A binder for this site on the cystatin-C-like protein of Polypteridae has to cover exposed strands and loops where greasy side chains lie among charged ones. It must bury the nonpolar patches without stranding the charges away from water. Here the binder is a nanobody, and mutations are tried on the running best. All structures are predictions, and every effect on binding is computed from them, not measured.

Target sequence: MASLRLSTCLLLCGVLITWCQIPGGHMPVPVDRADVKEAAKFAIDEYNKISNDKYLSILKEITKAETQVVEGVIYYMDVMIERTRCEKDQGLNSNCSYCQGQKLCHFKVLEVLWKHYTELLESQCDEIIGHWVSLL

Starting nanobody: EVQLQASGGGLVQPGGSLRLSCAASGITSIPILTSWYRQAPGKQREVVATITDKGVLFYQDSVEGRFTISRDMAKNTVYLQMNSLKPEDTAVYFCNALIDRGSAENYWGQGTQVTVSS

Numbering runs sequentially along each chain, not by an antibody scheme.

The first trial is Y59H in the binder's CDR2, where tyrosine makes a backbone hydrogen bond to the target's K115. The variant is predicted to bind more tightly and becomes the running best. Histidine keeps the same bond, so the contacts do not explain the gain.

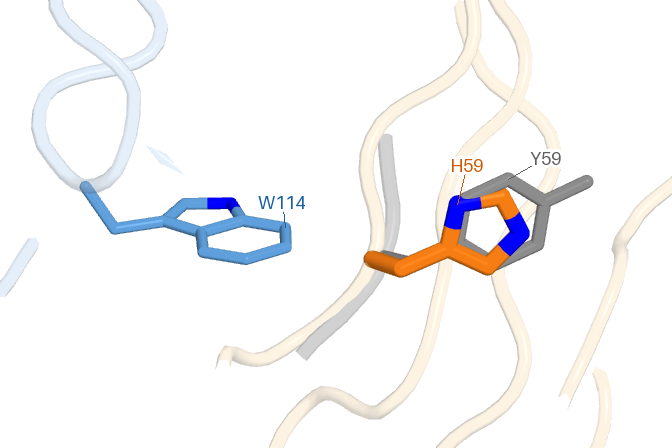
Y59H near target W114, with the old side chain gray, the new one orange and target residues blue. Only one of the repeated predictions is pictured each time, with dashes for its possible hydrogen bonds; only those that persist from model to model count as bonds in the text.

H59F changes the same position, again starting from that backbone bond to K115. It ranks lower, and histidine stays. The bond survives here too. Since histidine beats both tyrosine and phenylalanine, a smaller, polar ring may suit this spot.

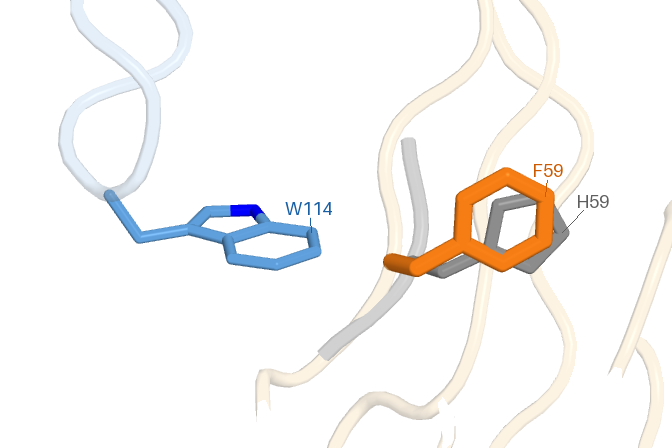
H59F near target W114.

In CDR1, L33H replaces a leucine that rests against the target's E71, L110 and V112. The mutation is predicted to diminish binding sharply, and no reliable complex emerges. A polar, flat ring is probably a poor substitute for leucine against these aliphatic neighbours.

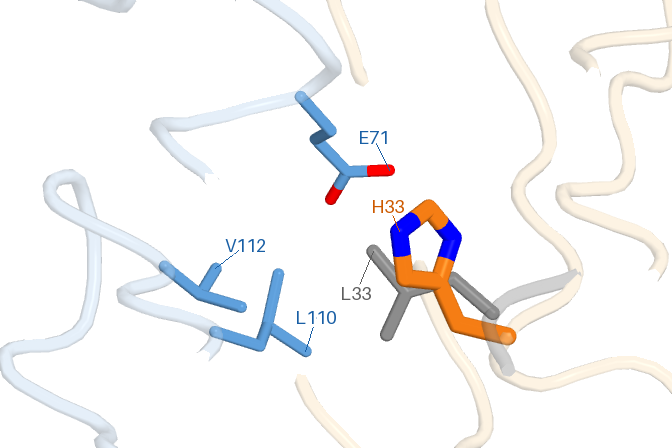
L33H laid onto the earlier design's pose, with target E71, L110 and V112.

D53L removes a CDR2 aspartate that sits close to the like charge of target E119. The variant ranks far lower. Leucine only grazes E119, so it may lose favourable hydration without gaining useful packing. Removing an apparent repulsion does not guarantee an improvement.

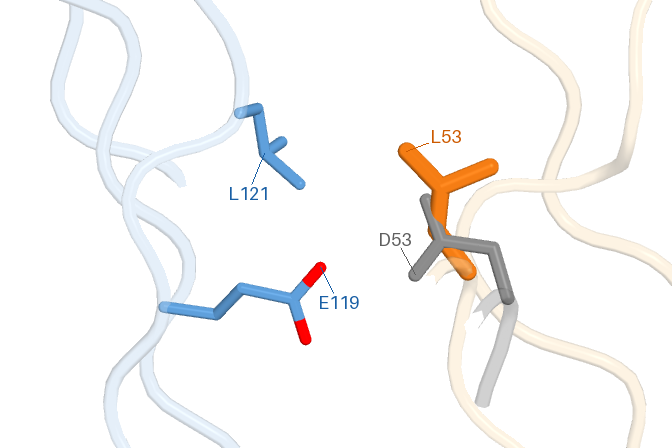
D53L with target E119 and L121.

V56R alters a CDR2 valine lying against the target's Y117. Binding is predicted to be weaker. Arginine still touches Y117, but a hydrogen bond that the running best makes from its CDR3 residue S103 to target Q68 disappears. The larger side chain may shift how the nanobody sits.

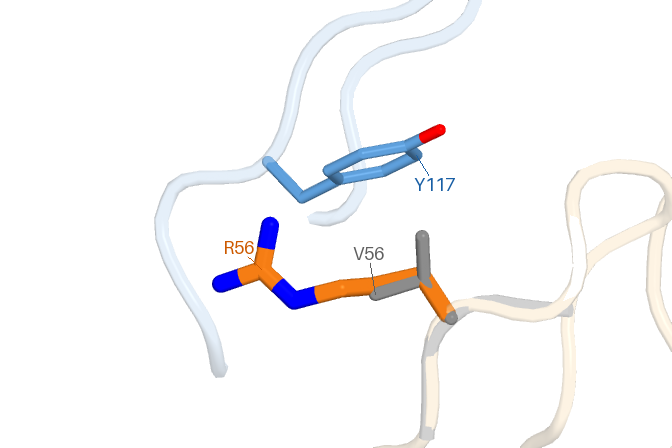
V56R with target Y117.

The next trial pairs T52N with D53N. The threonine contacts target Y117, and the aspartate lies near E119. Together the mutations rank far lower, with no trustworthy binding pose. Lost packing at 52 or lost charge at 53 could be responsible, but the pair cannot be separated.

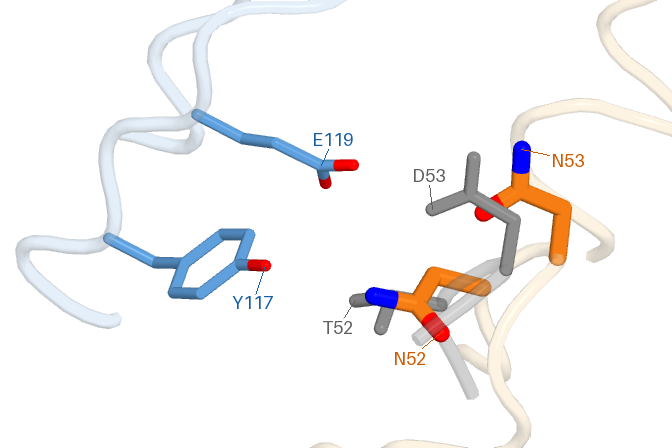
T52N and D53N with target Y117 and E119.

D100Y acts in CDR3, where the aspartate forms a salt bridge with target K108 while sitting near the like-charged E122. It is predicted to bind much more weakly, and the model cannot place the nanobody with confidence. One possibility is that a bulky, rigid ring does not fit here.

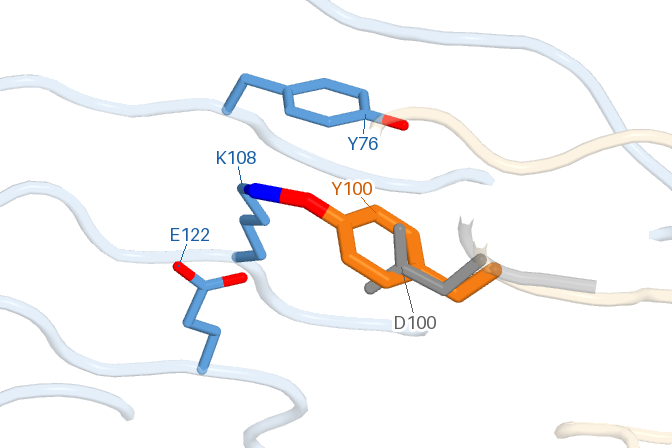
D100Y with target Y76, K108 and E122.

V56W returns to the valine against target Y117. This variant ranks lower. Like arginine, tryptophan keeps the Y117 contact while the bond from binder S103 to target Q68 is lost. Such different side chains giving the same result suggests that size is the problem.

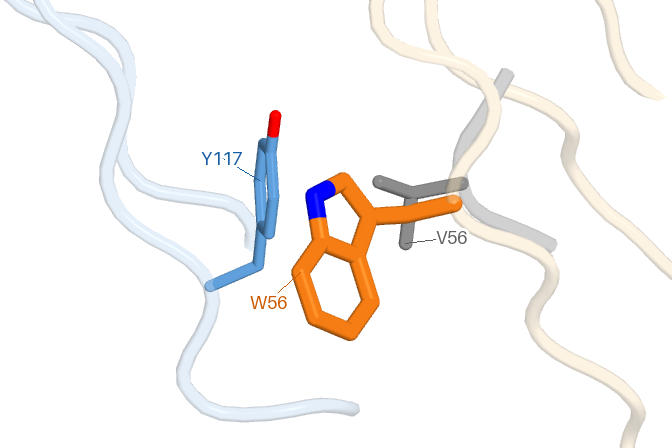
V56W with target Y117.

F58L changes a CDR2 phenylalanine that packs against the target's W114, K115 and Y117. It is predicted to boost binding and joins H59 in the running best. Leucine retains those partners and also reaches V112. Its smaller, more flexible side chain probably settles further into this largely nonpolar patch.

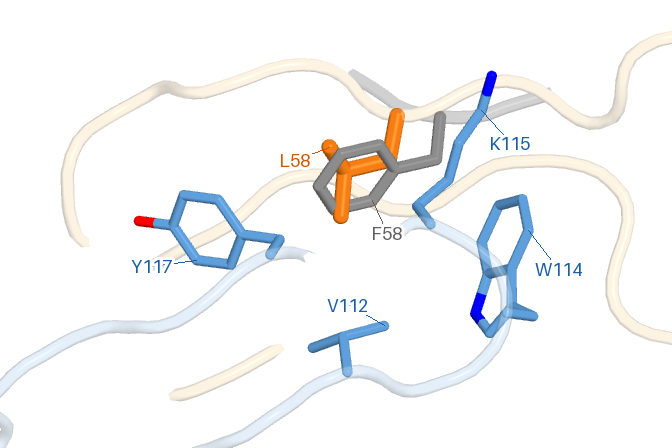
F58L with target V112, W114, K115 and Y117.

In CDR3, L98T replaces a leucine touching target V70. Predicted binding is essentially unchanged, and leucine is kept. Threonine still meets V70, although the backbone hydrogen bond from binder A104 to target Y76 is lost. A smaller side chain seems sufficient at 98.

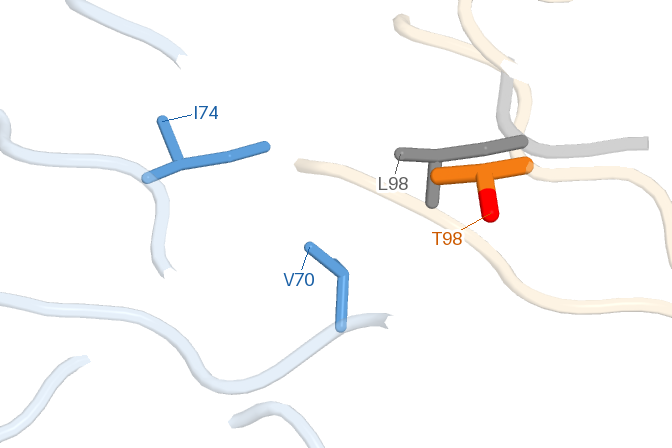
L98T with target V70 and I74.

K54R swaps the CDR2 lysine that lies along target E119. The variant ranks about the same and is not carried forward. Arginine keeps the packing, adds a salt bridge to E119 and donates a hydrogen bond to the backbone of target L120. These bonds may only repay the cost of displacing water and ordering a long side chain.

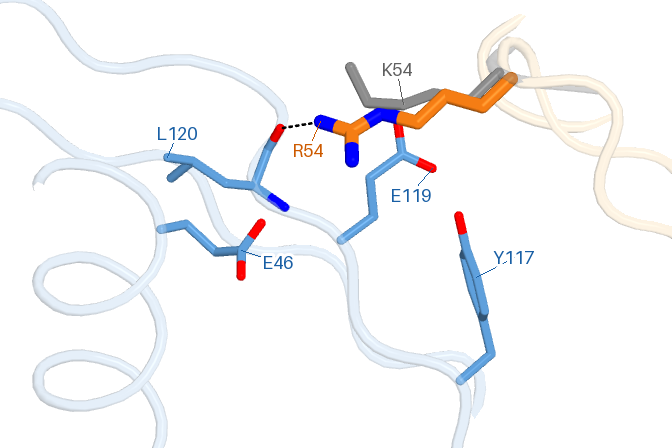
K54R with target E46, Y117, E119 and L120.

L33I moves the branch point of the leucine that contacts target E71, L110 and V112. The variant is predicted to bind more weakly. Isoleucine keeps E71 but loses L110 and V112. CDR3 also gives up hydrogen bonds, from G102 to target K108 and from S103 to target H26 and Q68. Shape evidently matters at 33, beyond hydrophobicity alone.

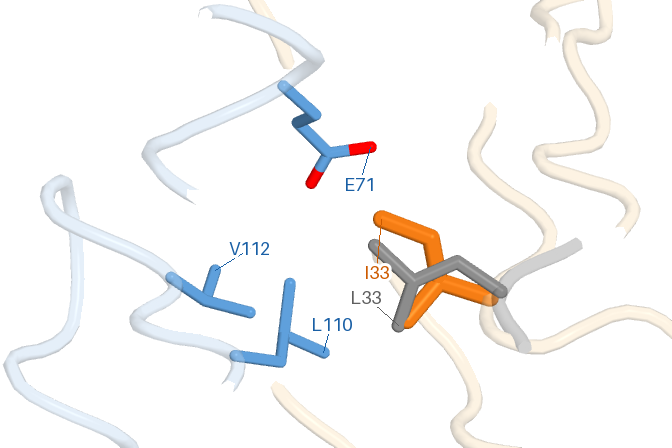
L33I with target E71, L110 and V112.

L33F is tried together with S103L. The leucine again starts against target E71, L110 and V112, while the serine touches H26 and hydrogen-bonds to H26 and Q68. The pair is predicted to diminish binding greatly. Phenylalanine picks up V70 but loses V112, and L103 touches H26 without the serine's bonds. Backbone bonds from binder G102 to target K108 and from A104 to Y76 also go, although binder K54 gains a salt bridge to E119. Either mutation could be disturbing the fit.

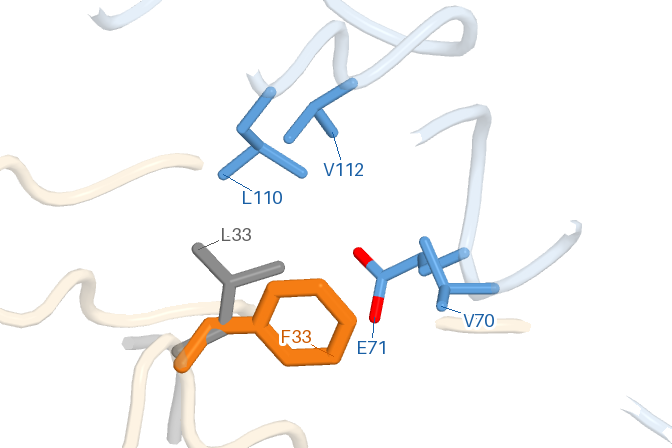
L33F with target V70, E71, L110 and V112.

D53R comes with H59Y, replacing the aspartate near target E119 and the histidine whose backbone bond goes to K115. The ranking holds about level, so the running best stands. R53 forms a salt bridge with E119 and a hydrogen bond to the backbone of target L121, and Y59 keeps the K115 bond. Because tyrosine earlier ranked below histidine, a gain at 53 might be masked, but arginine is not tested alone.

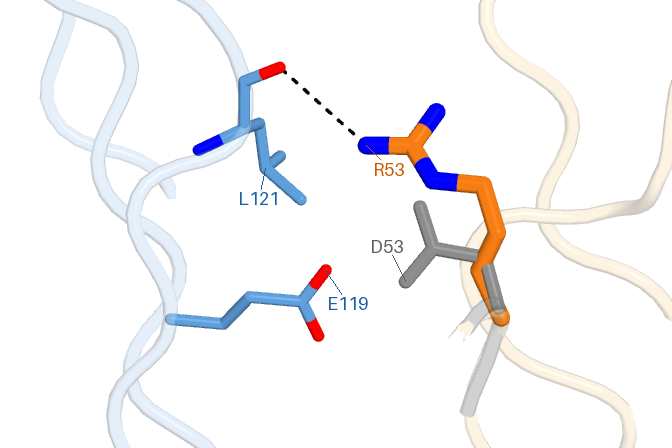
D53R with target E119 and L121.

D100L and G102I both change CDR3. The aspartate pairs with target K108 near E122, and the glycine makes a backbone hydrogen bond to K108. This variant is predicted to bind more tightly and becomes the running best. L100 packs against K108 and L121, while I102 only brushes H26, Y76 and K108. The salt bridge, the glycine's bond and the bond from binder S103 to target Q68 are all gone. Nonpolar packing and relief from E122 may outweigh those losses, with leucine fitting where tyrosine apparently did not, but neither mutation can be credited alone.

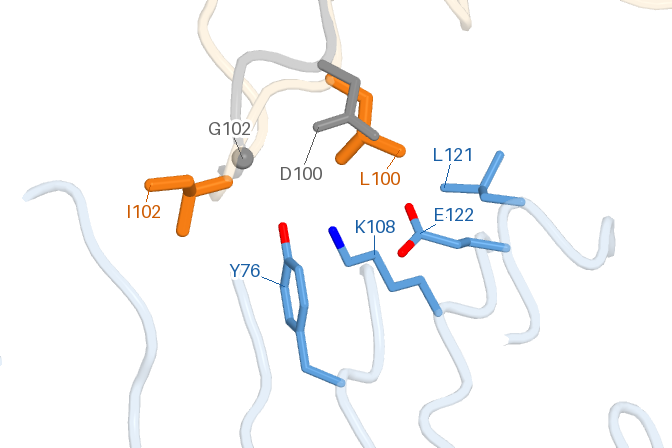
D100L and G102I with target Y76, K108, L121 and E122.

L33Y puts tyrosine in place of the leucine against target E71, L110 and V112. It ranks far lower, yields no dependable pose and is dropped. As with the other substitutions here, the likely cause is a shape that cannot reproduce leucine's fit.

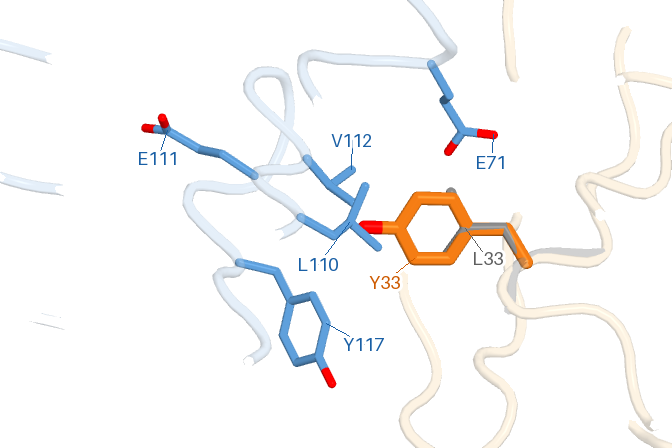
L33Y laid onto the earlier design's pose, with target E71, L110, E111, V112 and Y117.

The best design overall carries F58L, Y59H, D100L and G102I. It ranks far higher than the starting nanobody, and its interface is predicted with confidence.

Final sequence: EVQLQASGGGLVQPGGSLRLSCAASGITSIPILTSWYRQAPGKQREVVATITDKGVLLHQDSVEGRFTISRDMAKNTVYLQMNSLKPEDTAVYFCNALILRISAENYWGQGTQVTVSS

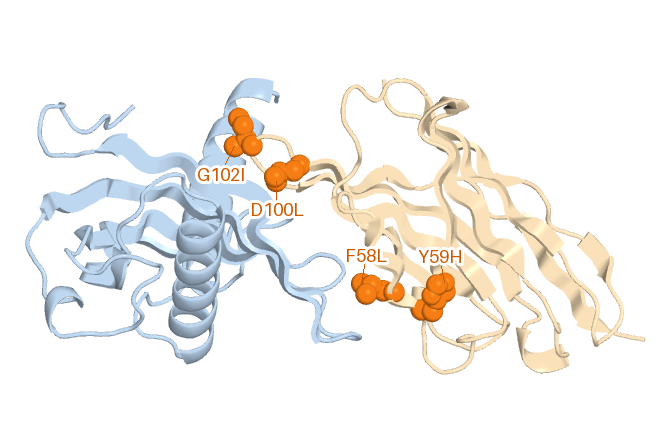
The final complex, with the target pale blue, the binder pale orange and side chains that differ from the start as orange spheres.

For this target, the predictions favor well-fitted aliphatic side chains: binder L33 against target L110 and V112, L58 against V112, W114 and Y117, and a compact V56 beside Y117. They also favor L100 against K108 and L121, at least in combination with I102. Position 59 does best with histidine, while 54 accepts lysine or arginine and 98 accepts leucine or threonine.

Polar contacts surround this packing in the final model. Binder S35, Y37 and T50 hydrogen-bond to target E71, D61 pairs with K115, and K54 pairs with E119. In CDR3, S103 bonds to target H26, and the A104 backbone to Q68 and Y76. Most of these are not tested individually.

The predictions argue against rings or isoleucine at 33, large side chains at 56 and tyrosine at 100. They also discourage removing the charge at 53, although only leucine is tested alone there. Overall, they reward a close fit more consistently than extra bulk or added salt bridges.